Side-chain edits in a minibinder against a Bacillales DUF402 domain-containing protein

Target, the DUF402 domain-containing protein (possibly one domain of it): MIKKRYADRRDWHRIIQRHYVQEQVENEVFQGQVTLLQLIEVASPLDVRYGDETIRIADDGYVWVQQFPNDAHHAVTSMFDASGRLVQTYVDICLRTGVEDGRIYWEDLFLDLIALPSGQVLLVDADELEAAREQGDVSQADYALAWAEAKRLQKQLEDGSFHLVAHAEVMKKRLEQQLKQGTSR

Starting binder, 69 residues: SREAGRRVFEGLYREHGALFEGMVSLELLEALALDPDPDSDDIRLYRAAMTPEQLRVFRQMYARVQAAL

The predicted pose of the binder on its target:
């Protein structure tokens, strides 16, 4: 079954204390929703290992910036450490994204792309998409859509042409400024 | 019960834990297995980092631990 997930991550119990802001953004390179999740305090650090590379993706002072371009089949999460360095870019492949009762959501099409600081790009969870297709939870059209979008974005991540990677830094600064001014939502 | 779930986890970790060595600590793997939400952010993020073999075994561990709760 295609799951609806929410950008505010209200059910992520690892986070003890957070600040969260979301904003509708329109500029020459982006139209959509952007969020910033500031991890003030977490119960414990979250370390993930990809082959021989271990990446801390959540700890006290970390910042996650999420970008939800309108009418697109992806959502982009850029994970920054407490020093402001990008430690991982995580791309969810989506059937759609939207806003429901003021909450930003995406409909998860299983495939994910992960860009590591080394420049390595991983495509993951293909077995979950296969299982979902076999169980009748994903149509042939949505299955083909997921793969086409994942392959297109994988190429852009690998050659450095995916513009939302750099745009995340701009959005981080913008949304952090909003939190300082006490205009968070 | 949570205590029963931990005992089931300990037995399964004795049998399979070597597969996860260097990927995730015993404490984190236990926390994942005891997480009542199979689609929690933690589980999804760690699942993305697992090999197919690790994932197959984790799913079996998760199911057996949850059944004991």
């Amino acid at each position: 079954m295609i799951k609806k997930r929410y950008a505010d991550r209200r059910d992520w119990h690892r986070i003890i204390q957070r600040h969260y802001v979301q904003e509708q953004v329109e500029n020459e390179v982006f139209q959509g929703q952007v969020t910033l999740l500031q991890l003030i305090e977490v119960a414990s650090p979250l370390d993930v290992r990809y082959g021989d590379e271990t990446i801390r993706i959540a700890d006290d002072g970390y910042v996650w910036v999420q970008q939800f371009p309108n009418d697109a089949h992806h959502a982009v999460t850029s994970m920054f450490d407490a020093s402001g360095r990008l430690v991982q870019t995580y791309v969810d492949i989506c059937l759609r994204t939207g806003v429901e009762d003021g909450r930003i959501y995406w409909e998860d099409l299983f495939l994910d792309l992960i860009a590591l600081p080394s420049g390595q790009v991983l495509l993951v969870d293909a077995d979950e998409l296969e299982a979902a297709r076999e169980q009748g939870d994903v149509s042939q059209a949505d299955y083909a859509l997921a793969w086409a979008e994942a392959k297109r974005l994988q190429k852009q991540l690998e050659d450095g042409s995916f513009h939302l990677v750099a745009h995340a830094e701009v959005m981080k600064k913008r949304l952090e400024q909003q939190l300082k001014q006490g205009t968070s939502r | 019960s949570r205590e029963a779930g931990r005992r089931v986890f300990e037995g399964l970790y004795r049998e399979h834990g070597a597969l996860f060595e260097g990927m995730v600590s015993l404490e984190l793997l236990e926390a994942l297995a005891l997480d009542p939400d199979p689609d929690s952010d933690d589980i999804r993020l760690y699942r993305a980092a697992m090999t197919p073999e690790q994932l197959r075994v984790f799913r079996q561990m998760y199911a057996r631990v949850q059944a004991a709760l």

The target site combines a hydrophobic strand surface around Ile57, Trp64 and Tyr90 with basic residues (Lys3, Arg5, Arg9, Arg14) and an acidic helical patch (Asp127, Glu128). The binder meets it mainly through its third helix. All structures and changes in binding described here come from computation, not measurement.

The first candidate has phenylalanine in place of Leu45, a third-helix residue resting on the target's Ile57, Trp64 and Tyr90. It is predicted to bind more tightly and becomes the running best. The ring keeps those partners and adds target Trp12, Leu46 and Met79, probably filling the hydrophobic pocket better, although binder Tyr46 loses some contacts.

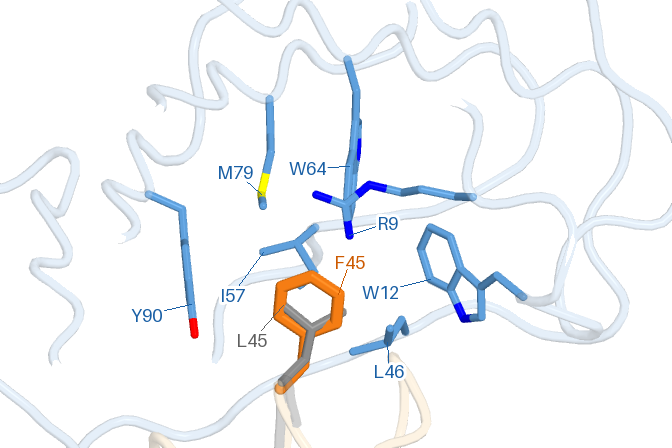
Phenylalanine (orange) in place of Leu45 (gray), with target residues including Ile57, Trp64 and Tyr90 (blue). Only one of the repeated predictions is pictured each time, with dashes for its possible hydrogen bonds; the discussion ignores those that don't recur across predictions.

Next comes tryptophan in place of Phe45, in that same pocket. Predicted affinity falls sharply. No reliable binding arrangement emerges, suggesting that the larger ring does not fit.

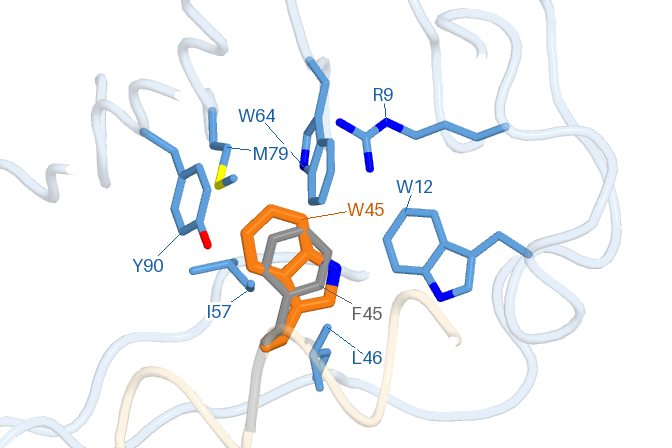
Tryptophan in place of Phe45, with target Trp64, Met79 and Tyr90.

Valine in place of the pocket residue Phe45 is paired with lysine in place of Arg47, which forms a salt bridge from the third helix to target Glu128. The candidate ranks far worse and cannot be placed with confidence. Valine may underfill the pocket, but the two effects are not separated.

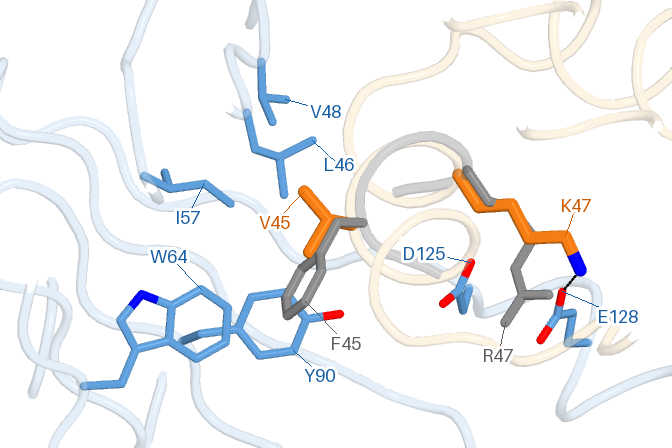
Valine and lysine in place of Phe45 and Arg47, with target Trp64, Tyr90 and Glu128.

Leucine in place of Met23 alters a loop residue that grazes target Arg49. Predicted binding is reduced. Leucine makes the same marginal contact, while binder Asp39 stops resting against target Lys3; neither observation clearly explains the loss.

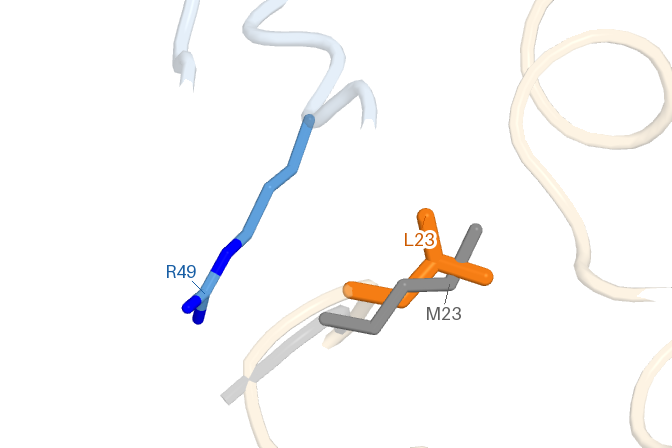
Leucine in place of Met23, beside target Arg49.

Another candidate has lysine in place of Arg44 and tyrosine in place of Arg47, the partner of target Glu128. Binder Arg44 bridges to target Asp92 and Asp108, close to the like charges of Arg5 and Arg9. The pair is expected to hurt. Lysine preserves its bridges, but tyrosine only brushes target Asp125 and Glu128, and binder Arg59 loses its bridge to Asp127. Poorer pairing with the acidic patch may contribute.

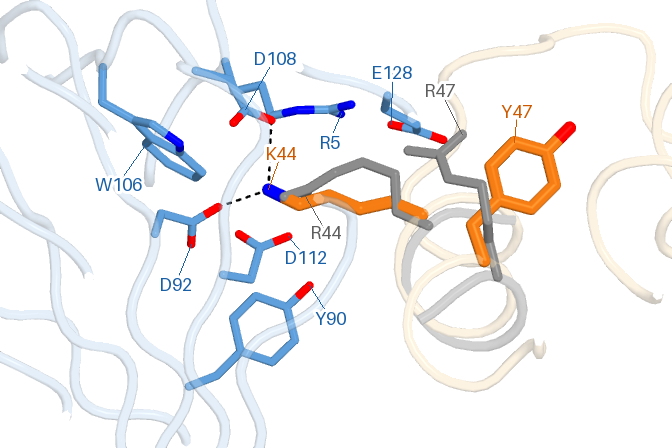
Lysine and tyrosine in place of Arg44 and Arg47, with target Asp92, Asp108 and Glu128.

In the second helix, glutamate goes in place of Leu28, which has no stable contact with the target. Predicted affinity rises substantially, and the edit is carried forward. Glutamate forms a salt bridge with target Arg14 and a hydrogen bond with Ser44, so the gain plausibly comes from giving an unused position a complementary charge.

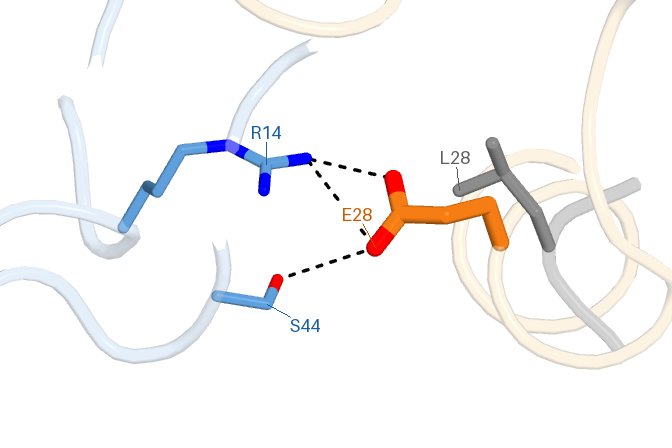
Glutamate in place of Leu28, with target Arg14 and Ser44.

Tyrosine in place of His16 changes a first-helix position that makes no lasting target contact. Predicted binding is essentially unchanged, and the running best stands. Tyrosine also stays clear of the target, which probably explains the neutral result.

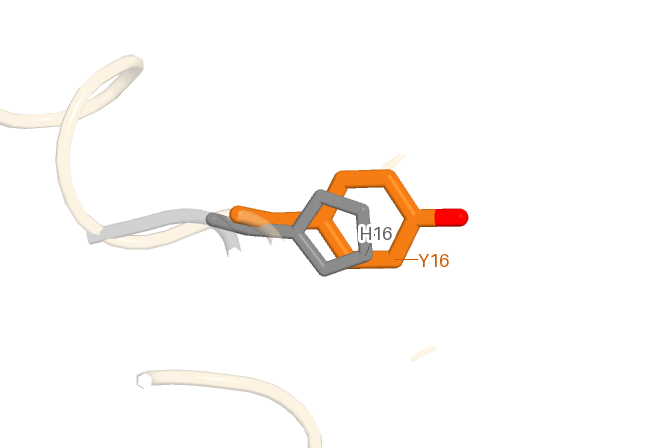
Tyrosine in place of His16, with no target residue near enough to draw.

Tryptophan in place of Tyr46, which lies against target Leu46, comes with lysine in place of Arg47, bridged to target Glu128. This candidate is predicted to bind much more weakly. Lysine retains the bridge and tryptophan extends to target Asp47 and Val48, so the contacts do not account for the drop, and neither edit can be singled out.

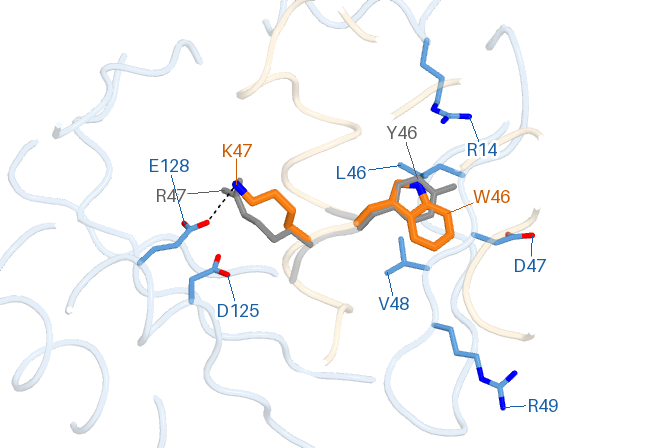
Tryptophan and lysine in place of Tyr46 and Arg47, with target Leu46, Val48 and Glu128.

Glutamine in place of Asp42 edits a third-helix residue that hydrogen-bonds to target Trp12 and pairs with Arg14. The design ranks far worse. Glutamine hardly reaches either partner, and binder Asp39, Arg44 and Arg47 lose salt bridges, though Arg47 finds target Asp125 instead. The short, charged aspartate likely helps seat the whole helix.

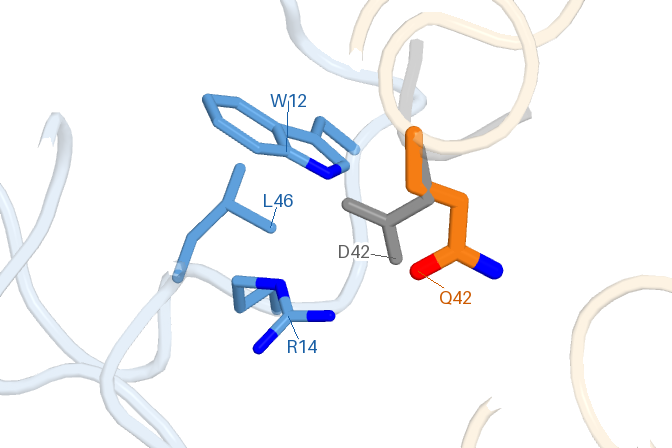
Glutamine in place of Asp42, with target Trp12 and Arg14.

In the fourth helix, valine goes in place of Leu55, which skims target Asp127. Predicted affinity holds about level, and the edit is not kept. Valine only skirts target Asp127 and Glu128, consistent with a peripheral position, and binder Ala48 loses contact with target Val124 at no evident cost.

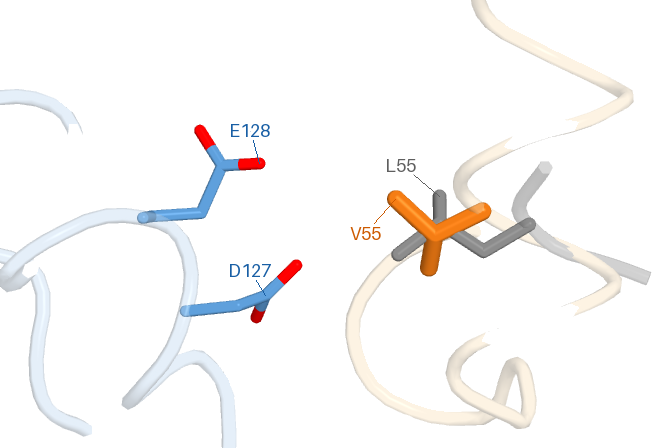
Valine in place of Leu55, with target Asp127 and Glu128.

Isoleucine in place of Asp41, which pairs with target Arg9 and leans on Trp12, accompanies asparagine in place of Arg47, the partner of target Glu128. The candidate ranks about the same and is not adopted. Isoleucine lies against target Arg9 and Trp12, while asparagine makes no persistent contact. Either these salt bridges are dispensable here, or the new packing and a bridge from binder Asp39 to target Arg5 offset their loss.

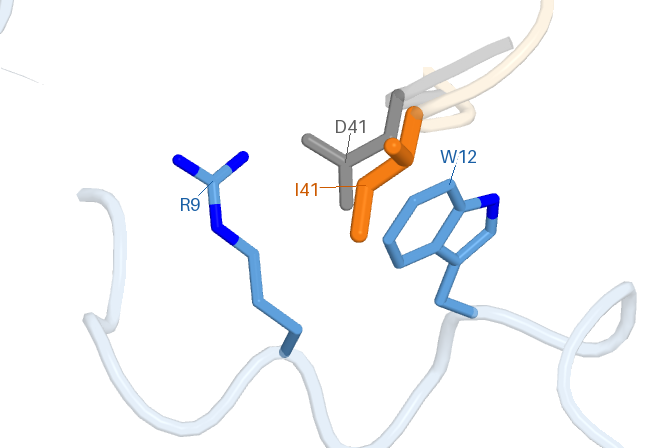
Isoleucine in place of Asp41, with target Arg9 and Trp12.

Glutamate in place of Pro36, a loop residue without a steady partner, is combined with lysine in place of Arg44, bridged to target Asp92 and Asp108. Predicted binding scarcely changes, and neither edit is retained. Glutamate finds no partner, while lysine keeps the bridges and adds target Asp112. Either positive side chain seems to serve, which points toward Tyr47 as the source of the earlier loss with Lys44.

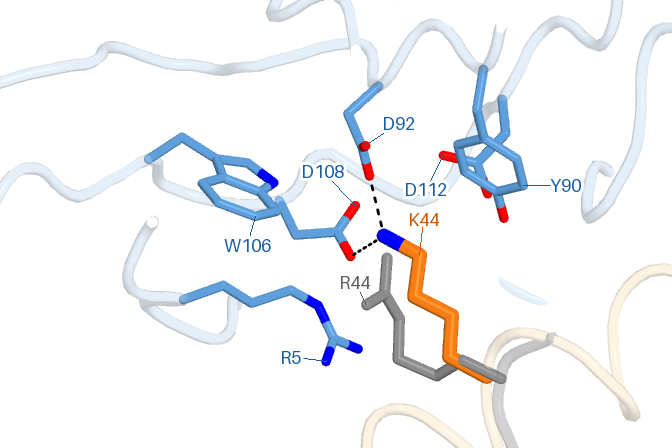
Lysine in place of Arg44, with target Asp92, Asp108 and Asp112.

Phenylalanine in place of Met23, lightly touching target Asp47 and Arg49, comes with glutamate in place of Arg56, a fourth-helix residue off the interface. Predicted binding is improved, and both edits enter the running best. Phenylalanine merely grazes target Arg49 and glutamate has no stable partner, so the contacts reveal neither the cause nor which edit matters.

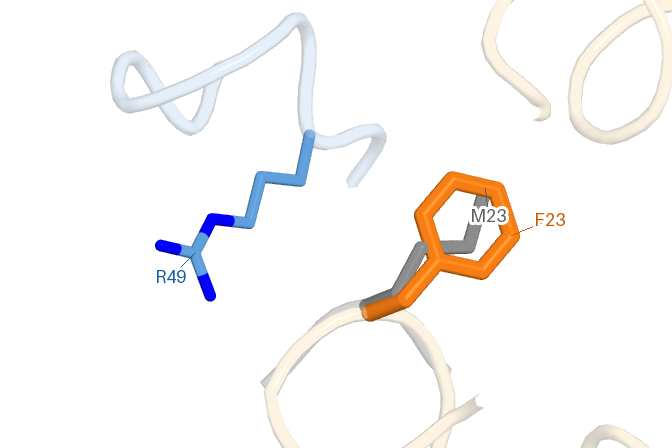
Phenylalanine in place of Met23, beside target Arg49.

Lysine in place of Ala49 changes a third-helix residue that sits against target Tyr50. Predicted affinity falls steeply. Lysine still touches that ring, but binder Phe45 loses target Trp12, and binder Arg59 its bridge to Asp127. The long, charged side chain may displace the helix where a methyl group fits snugly.

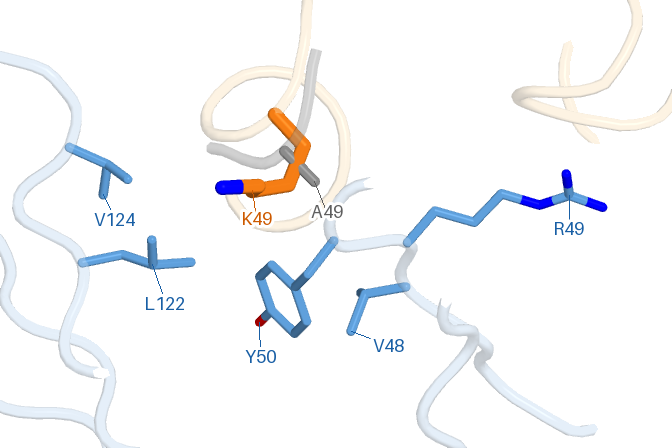
Lysine in place of Ala49, with target Val48, Tyr50 and Val124.

Leucine goes in place of Arg47, which lies against target Glu128 and pairs with its charge. The candidate ranks far worse, and its position on the target is uncertain. A hydrophobic side chain may suit this acidic patch poorly. The lost bridge alone is a doubtful explanation, since polar asparagine is tolerated alongside Ile41.

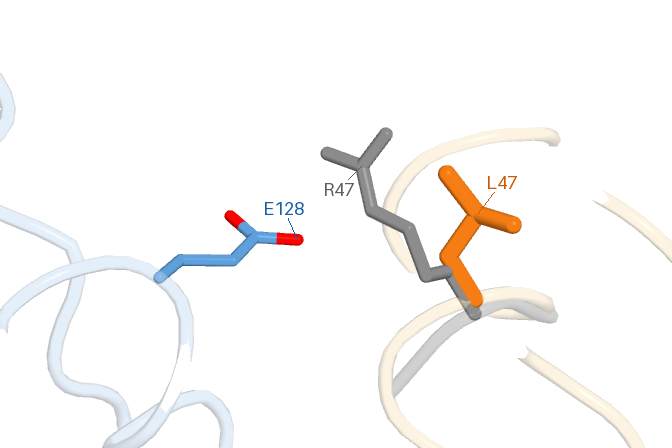
Leucine in place of Arg47, overlaid on the earlier design's pose, with target Glu128.

Glutamate in place of Asp41 lengthens the acid that meets target Arg9 and Trp12. Predicted binding is about the same, so aspartate stays. Glutamate keeps both interactions, suggesting that this position has room for the extra length.

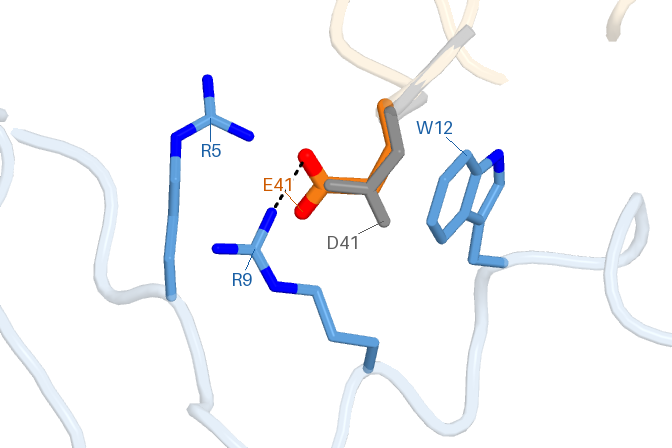
Glutamate in place of Asp41, with target Arg5, Arg9 and Trp12.

The best design overall carries Phe23, Glu28, Phe45 and Glu56. It ranks far better than the start, and its interface is predicted with confidence.

Final binder: SREAGRRVFEGLYREHGALFEGFVSLEELEALALDPDPDSDDIRFYRAAMTPEQLEVFRQMYARVQAAL

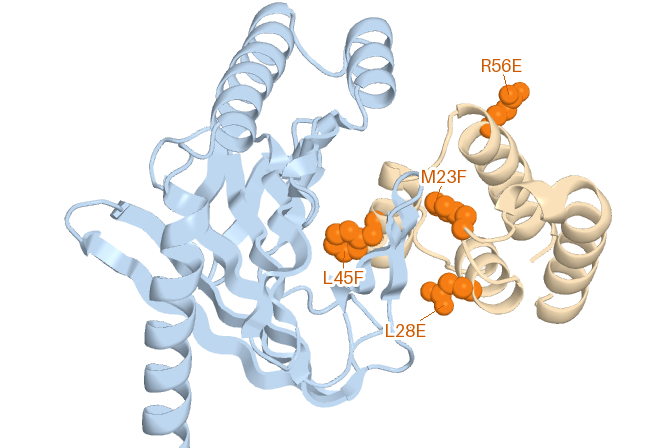
The final complex, with the target pale blue, the binder pale orange and side chains that differ from the start as orange spheres.

The predictions favor a binder whose third helix sets phenylalanine at position 45 into the hydrophobic pocket, with Asp42 and Glu28 both facing target Arg14. They also favor keeping small Ala49 against target Tyr50, Tyr46 against target Leu46, and Arg47 toward the acidic patch, which the unedited Arg59 also engages. Binder position 44 appears to accept arginine or lysine, and position 41 either acid. Phe23 and Glu56 are favored together, for reasons the contacts leave open. The edits expected to hurt, and so to avoid, are tryptophan at 45, glutamine at 42, lysine at 49, and leucine at 23 or 47, along with Val45 or Trp46 paired with Lys47, and Tyr47 paired with Lys44.